# Antibody edits at the interface with thiosulfate sulfurtransferase PspE

The target is thiosulfate sulfurtransferase PspE from Clostridiaceae: MGNIRKISGRELRKMLKDRFPPLLIDVRSRRDFRKGHIGGSKNIPIEKFKDTIKKIKPDLNSTIAVYCTCGIKSAEACHILKRMGFKKIYDLGGIDNWHYRLEH

The starting Fv, with heavy chain (HC) and light chain (LC) each numbered sequentially, is: VH: QVQLVQSGAEVKKPGASVKVSCKVSGYDFTELYTHWVRQAPGKGLEWMGGFISKEGEAIYAQKFQGRVTMTEDTSTDTAYMELSSLRSEDTAVYYCATMPLKKTDDDDDEPWGRGTLVTVSS VL: QSALTQPPSASGSPGQSVTISCTGTSSDVGFFIYVSWYQQHPGKAPKLMIYEDSKRPSGVPDRFSGSKSGNTASLTVSGLQAEDEADYYCSSYDPIFNRNVFGTGTKVTVL

Folding the sequences together gives this model.
Amino acid sequence: MGNIRKISGRELRKMLKDRFPPLLIDVRSRRDFRKGHIGGSKNIPIEKFKDTIKKIKPDLNSTIAVYCTCGIKSAEACHILKRMGFKKIYDLGGIDNWHYRLEH
Amino acid sequence: QVQLVQSGAEVKKPGASVKVSCKVSGYDFTELYTHWVRQAPGKGLEWMGGFISKEGEAIYAQKFQGRVTMTEDTSTDTAYMELSSLRSEDTAVYYCATMPLKKTDDDDDEPWGRGTLVTVSS
Amino acid sequence: QSALTQPPSASGSPGQSVTISCTGTSSDVGFFIYVSWYQQHPGKAPKLMIYEDSKRPSGVPDRFSGSKSGNTASLTVSGLQAEDEADYYCSSYDPIFNRNVFGTGTKVTVL
Repeated sequence: MGNIRKISGRELRKMLKDRFPPLLIDVRSRRDFRKGHIGGSKNIPIEKFKDTIKKIKPDLNSTIAVYCTCGIKSAEACHILKRMGFKKIYDLGGIDNWHYRLEH
Repeated sequence: QVQLVQSGAEVKKPGASVKVSCKVSGYDFTELYTHWVRQAPGKGLEWMGGFISKEGEAIYAQKFQGRVTMTEDTSTDTAYMELSSLRSEDTAVYYCATMPLKKTDDDDDEPWGRGTLVTVSS
Repeated sequence: QSALTQPPSASGSPGQSVTISCTGTSSDVGFFIYVSWYQQHPGKAPKLMIYEDSKRPSGVPDRFSGSKSGNTASLTVSGLQAEDEADYYCSSYDPIFNRNVFGTGTKVTVL
């Protein structure tokens, strides 16, 4: 059972309105990100994900939410975060689980 | 209406500690986030940290890690900020402020205490 | 550490508008989800004027407006009045380092 939790788009929307919203990461390609992404998300493609997180060194108690196109890459990213010791990890899965406005 | 009443001014010597209190009334204290902000004379606002009453967790600004402790007493609806190993640059007005833990679609507000002057002098 | 940079001062004549910027100074551009703005008169506690980028608490006049685009938030005070002369601070939560950040502050002078 680790600290990885799956969430719906509705749950993510509530989290983004929280006093302490998550660090929201889009692990899709930069091209997909520019075509439309969830507002407030940071694009860190899965191929660069581990090295980028190691460089940034976020607080291990920070809440992190991740999404991708279909859920495979977001699950991979979540397992990377778990091995790094992050305590609050949320997986939206595919961006199609987000039914609200996108930004460009 | 939410009211925040802070403890009175304090004069401290370098190396001492200070504990400032903030009594909250007019709201369910367990549903509040309370945070502390200080302002040195002539300077800007500096966030020190906050306490999430429902979770019993504190979040501290990195600058104050190891010197600050934020606690709450839900039986008296009082928040506390304790700063140790005081230096002259810790001379400031210390404010508490509260807001509901969850945002709503309705009007949001953030009442502030009047501030507590802490003077650190040798 | 992340920081929010504001111009140190801004001024305008009564009835005019001033706009104050608030910009992230770290490499963490785009992480500030919601920005708040505070007004502080000398000797007084700060007062919340804008939350969630552009919303006003009850009692704050609609001549105070907030917006955000990319890494920059803005507070606009239109119909400038003498009592608007104060210090103004932006603030946001930084989820990378799990902390709140205040801007550097802007002194607004009404000429």

All structures and outcomes here come from computational prediction rather than experiment.

## The CDR-L3 contacts

With HC L101V and LC I33P, Y93K and F97N, predicted binding comes out weaker than for the starting design, the first incumbent. Binder residues carry chain labels throughout, and unlabelled residues are the target's. LC Ile33 and Tyr93 both rest against Pro21, and neither replacement keeps that contact. HC Val101 and LC Asn97 add hydrogen bonds to the backbones of Arg19 and Asp59, but the pose shifts and LC Pro95 leaves Leu23 and Ser62. The lost nonpolar packing may outweigh the new bonds.

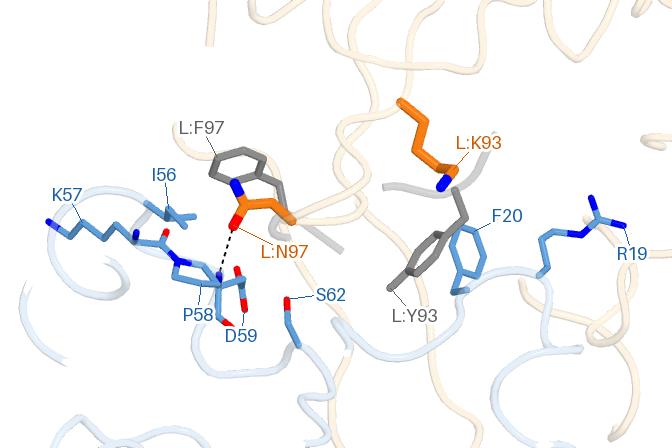
LC F97N and Y93K are shown near target Phe20, Pro58 and Asp59, with old side chains gray, new ones orange and target residues blue. The close-ups each come from a single predicted structure, whose polar contacts are dashed; only those that persist from model to model count as bonds in the text.

The LC P95F and I96M variant will presumably bind far more weakly than the incumbent. In CDR-L3, LC Pro95 and Ile96 cover Pro22, Leu23 and Pro58 while their backbone hydrogen-bonds to Asp59 and Ser62. The variant cannot be placed reliably on the target, so the cause is uncertain, although losing a rigid proline and a β-branched residue could loosen the loop.

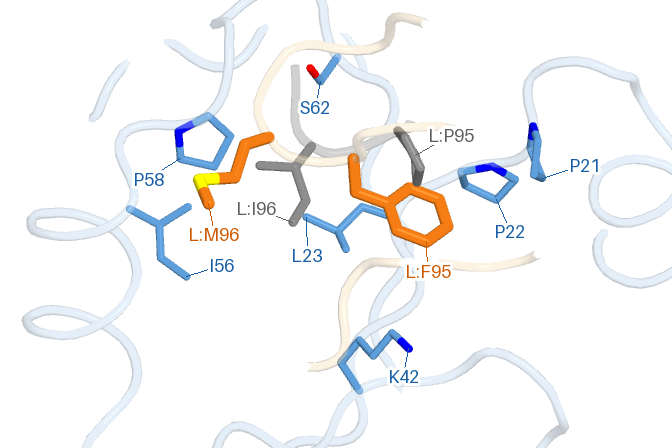
LC I96M and P95F are shown with target Pro22, Leu23, Pro58 and Ser62.

Given HC L101F and LC I96V, N98P and N100D, the model would expect greatly diminished binding. These edits alter both LC Ile96 and LC Asn98, which lies against Asp59 and Ser62; the other two positions only graze the Asp18–Phe20 loop. Again no dependable pose emerges, and no single edit can be blamed.

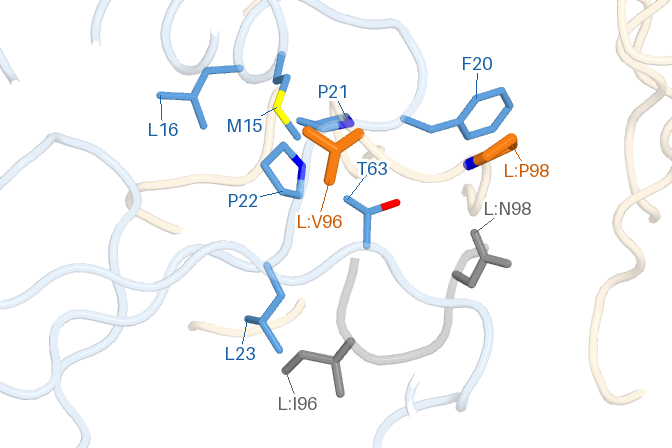
LC I96V and N98P, laid onto the earlier design's pose, are shown near target Phe20, Pro22 and Leu23.

## CDR-H3 and the flanking loops

In terms of binding the target, HC L101A and K103R with LC G30I and F31S presumably make the binder superior to the incumbent. HC Lys103 lies against Lys17 and Arg19. Arginine, with more hydrogen-bond donors, also reaches Asp18 and bonds to the Lys17 backbone, despite the like charge of Arg19 nearby. HC Ala101 remains peripheral. In CDR-L1, LC Ile30 takes over the Lys42 contact from LC Phe31 and adds Leu23, while LC Tyr34 gains contacts with Leu16 and Pro21. Credit cannot be divided, and all four edits pass into the new incumbent.

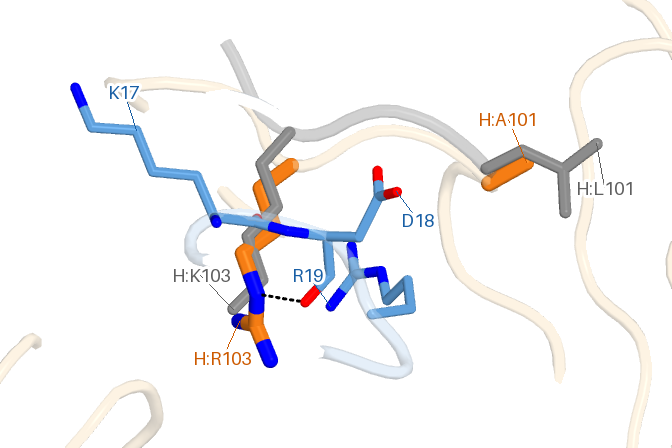
HC K103R and L101A are shown with target Lys17, Asp18 and Arg19.

Applied to this binder, HC M99E and K102E with LC I96F and N98R are predicted to be detrimental to binding. HC Glu99 forms a salt bridge with Arg19, but HC Asp108 loses its own, and HC Glu102 makes no lasting contact. LC Arg98 pairs with Asp59, and LC Phe96 keeps the backbone bonds while reaching Ile56. These contacts do not readily explain the decline.

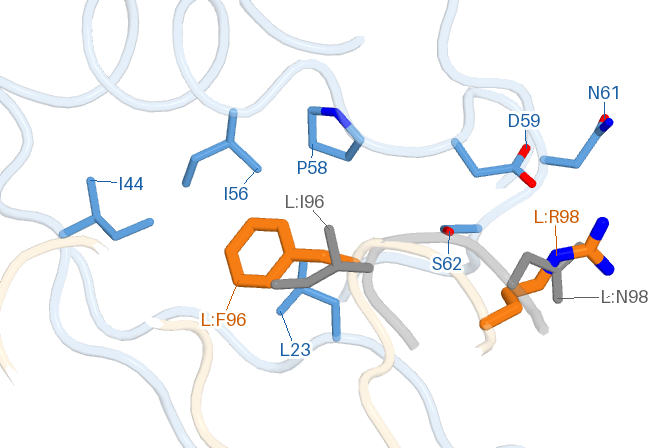
LC I96F and N98R are shown with target Leu23, Ile56, Asp59 and Ser62.

If the binder undergoes HC Y33F, E57Y and R103T with LC Y34W, its complex is expected to form about as readily as the incumbent's. HC Phe33 preserves the packing on Phe20, HC Tyr57 turns a salt bridge with Lys88 into a hydrogen bond, and HC Thr103 still bonds to the Lys17 backbone. The larger LC Trp34 spreads over Lys17, Arg19 and Pro21, moving its backbone partner from Leu16 to Asp18. The exchanges appear to balance, and the incumbent stays.

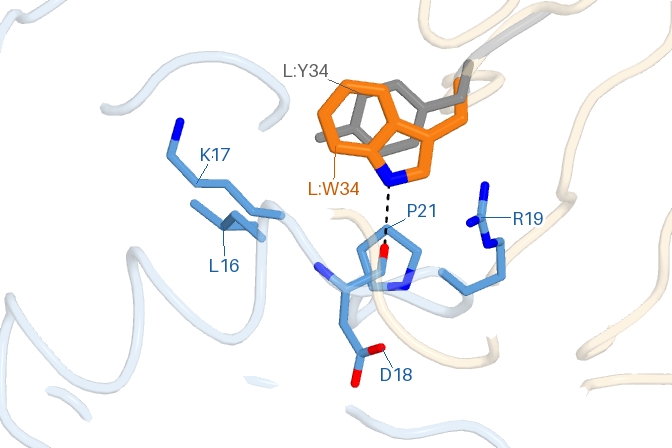
LC Y34W is shown with target Leu16, Lys17, Asp18, Arg19 and Pro21.

With HC I52K and LC Y93I, computed binding comes out about equal to the incumbent's. HC Lys52 trades packing on Phe20 for a salt bridge with Asp18, and HC Trp47 now meets Phe20. LC Ile93 touches both Phe20 and Pro21, as tyrosine does and the earlier lysine does not, suggesting that nonpolar bulk can serve here without an aromatic ring.

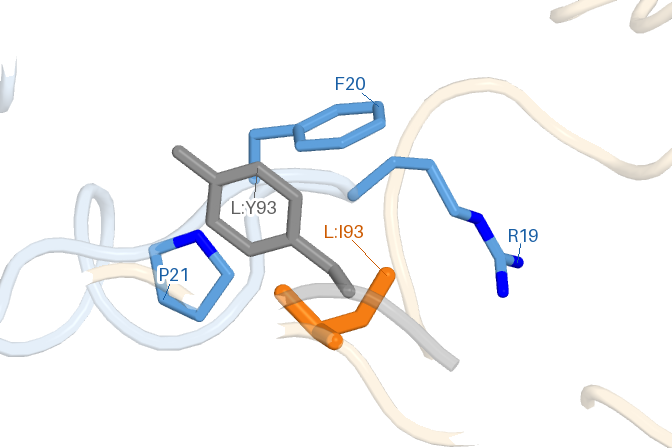
LC Y93I is shown with target Arg19, Phe20 and Pro21.

The HC E57V and R103K variant will presumably bind on par with the incumbent. HC Val57 gives up the Lys88 salt bridge, and HC Lys103 still lies along Lys17, Asp18 and Arg19 without the hydrogen bond. Neither polar contact seems essential, and arginine alone is unlikely to explain the earlier gain.

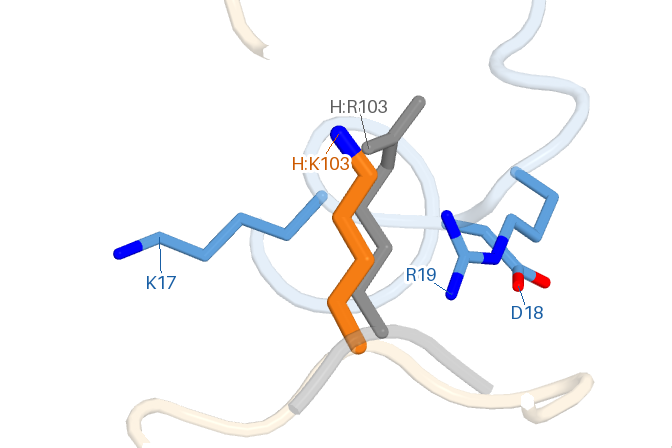
HC R103K is shown with target Lys17, Asp18 and Arg19.

## The Leu23–Pro58 patch

Given HC Y33F and LC I96G, the model would expect diminished binding. HC Phe33 still contacts Phe20 and has already appeared in a neutral design, so suspicion falls on the glycine. It keeps the backbone bonds to Asp59 and Ser62 but has no side chain to cover Leu23 and Pro58. LC Ile33 also parts from Pro21, LC Asn98 from Asp59, and HC Arg103 loses its bond to Lys17.

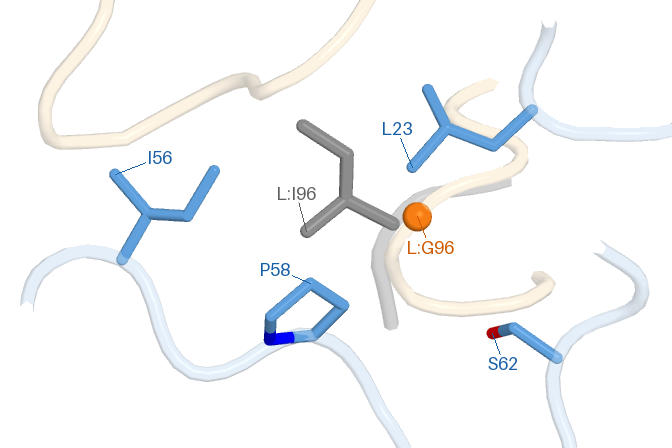
LC I96G is shown with target Leu23, Ile56, Pro58 and Ser62.

HC Y33V and LC I96L presumably make the binder inferior to the incumbent at binding the target. LC Leu96 retains isoleucine's contacts and adds Ile56, while HC Val33 touches Arg19 and Phe20. Despite gains elsewhere, the same neighbouring contacts vanish as in the glycine design. Isoleucine's particular shape may matter, but the loss of the HC Tyr33 ring could equally be responsible.

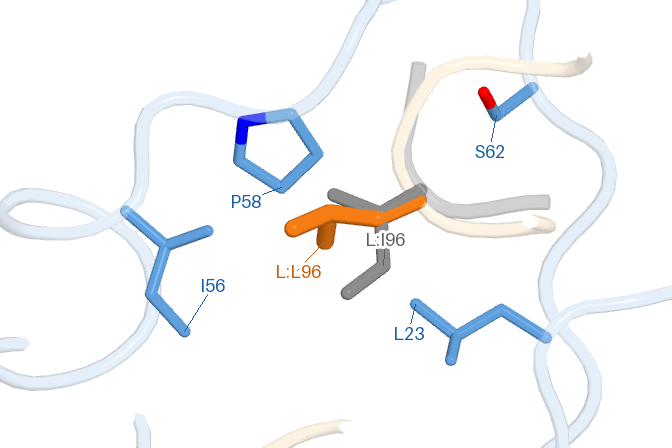
LC I96L is shown with target Leu23, Ile56, Pro58 and Ser62.

## The Lys14–Phe20 stretch

Applied to this binder, HC I59S and K102E are predicted to be beneficial for binding. HC position 59, in CDR-H2, makes no lasting contact before or after. HC Lys102 grazes Arg19, whereas glutamate lies loosely by Lys14 and Lys17, a charge that should suit this basic surface better. HC Tyr33 gains a hydrogen bond to Asp18 and packing on Arg19, HC His35 meets Phe20, and HC Arg103 no longer crowds the charge of Arg19, although LC Tyr34 loses its bond to Leu16. The benefit looks indirect, and since K102E also appears in a weaker design, neither edit earns sole credit. Both enter the new incumbent.

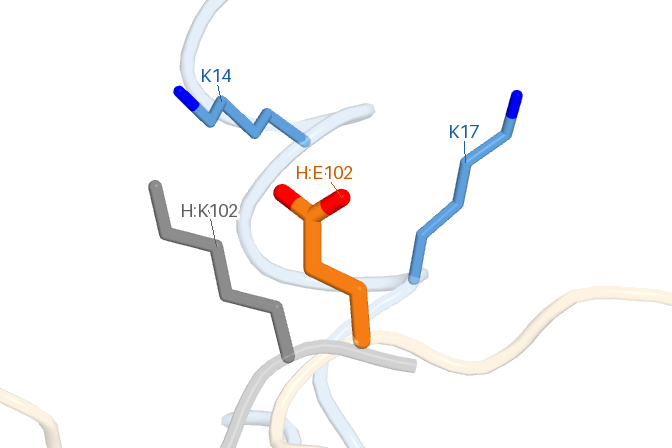
HC K102E is shown with target Lys14 and Lys17.

If the binder undergoes HC H35Q and LC Y93F, its complex is expected to form much less readily. LC Phe93 keeps Phe20 and Pro21, but HC Gln35 loses histidine's contact with Phe20. HC Met99 also leaves Phe20, and the bonds from HC Tyr33 to Asp18 and HC Glu110 to Arg19 disappear. Because isoleucine is tolerated at LC position 93 in an earlier design, the loss of the histidine ring is the likelier cause.

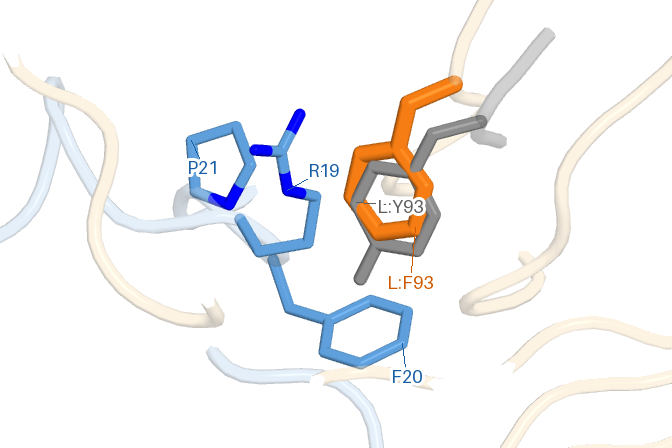
LC Y93F is shown with target Arg19, Phe20 and Pro21.

With HC M99E and E110G and LC I96F and N98R, predicted binding comes out far weaker than for the incumbent. HC Glu99 replaces HC Glu110 as the salt-bridge partner of Arg19 but lacks methionine's packing on Phe20. HC His35 loses Phe20 too, and HC Ala101 its backbone bond to Arg19. LC Phe96 extends to Lys42 and LC Arg98 again pairs with Asp59, but these gains apparently do not compensate for uncovering Phe20.

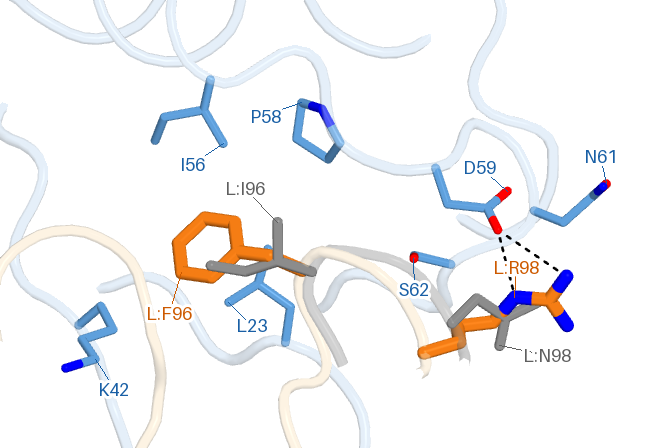
LC I96F and N98R are shown with target Leu23, Lys42, Pro58, Asp59 and Ser62.

The variant with HC Y33I, I52R and A101T and LC P95F will presumably bind far more weakly than the incumbent. HC Ile33 cannot supply tyrosine's hydrogen bond to Asp18, and HC Arg52 pairs with Asp18 instead of touching Phe20. HC Thr101 and LC Phe95 keep their backbone bonds, with the latter also reaching Lys42. Once more HC His35 and Met99 leave Phe20 and HC Glu110 releases Arg19, a plausible source of the decline.

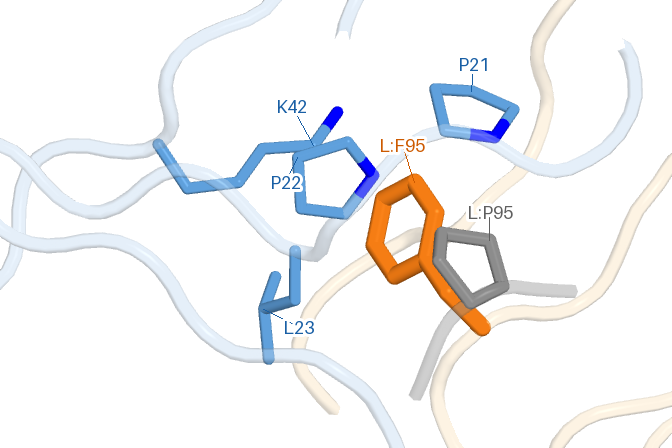
LC P95F is shown with target Pro21, Pro22, Leu23 and Lys42.

## CDR-L1 and the Asp59–Ser62 loop

Given HC E102A and LC V29F, Y34F and F97P, the model would expect greatly diminished binding. HC Ala102 removes the negative charge near Lys14 and Lys17. In a shifted pose, LC Phe29 meets Lys42 and LC Phe34 moves from Pro21 to Leu16 and Lys17. LC Pro97 loses phenylalanine's light contacts, and LC Ile96 its backbone bonds to Asp59 and Ser62. Proline may distort CDR-L3, though no variant isolates it.

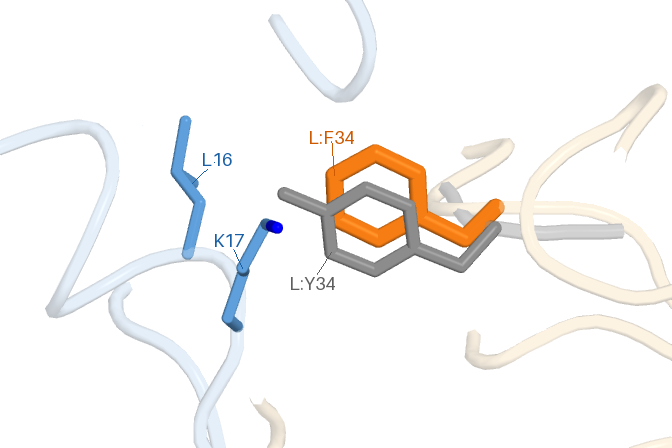
LC Y34F is shown with target Leu16 and Lys17, with the old binder laid onto the new pose.

## The complete interface

The best design carries HC I59S, L101A, K102E and K103R with LC G30I and F31S. Its interface is confidently modelled, and it is predicted to bind far better than the starting design.

Its sequence is: VH: QVQLVQSGAEVKKPGASVKVSCKVSGYDFTELYTHWVRQAPGKGLEWMGGFISKEGEASYAQKFQGRVTMTEDTSTDTAYMELSSLRSEDTAVYYCATMPAERTDDDDDEPWGRGTLVTVSS VL: QSALTQPPSASGSPGQSVTISCTGTSSDVISFIYVSWYQQHPGKAPKLMIYEDSKRPSGVPDRFSGSKSGNTASLTVSGLQAEDEADYYCSSYDPIFNRNVFGTGTKVTVL

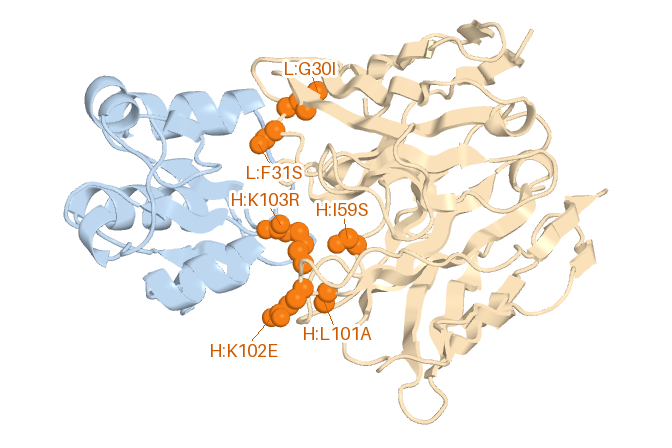
The whole final complex is shown with the target pale blue, the binder pale orange and side chains that differ from the start as orange spheres.

The predictions favor enclosing Phe20 and Pro21 with rings and nonpolar side chains: HC Tyr33, His35, Ile52 and Met99 around Phe20, LC Ile33 and Tyr34 on Pro21, and LC Tyr93 across both. Along the basic Lys14–Arg19 stretch, they favor backbone hydrogen bonds from HC Pro100 and Ala101, an acidic partner for Arg19 such as HC Glu110, and possibly an acid at HC position 102. HC position 103 appears to accept arginine, lysine or threonine. At Leu23 and the Ile56–Ser62 segment, they favor LC Pro95, Ile96 and Asn98, which combine close packing with backbone hydrogen bonds.

They disfavor uncovering Phe20, introducing prolines into CDR-L3 and replacing LC Ile96, although every such design carries other edits too. Extra salt bridges to Asp18, Arg19 or Asp59 bring no predicted gain in the combinations tried, so preserving the existing packing is the better-supported choice.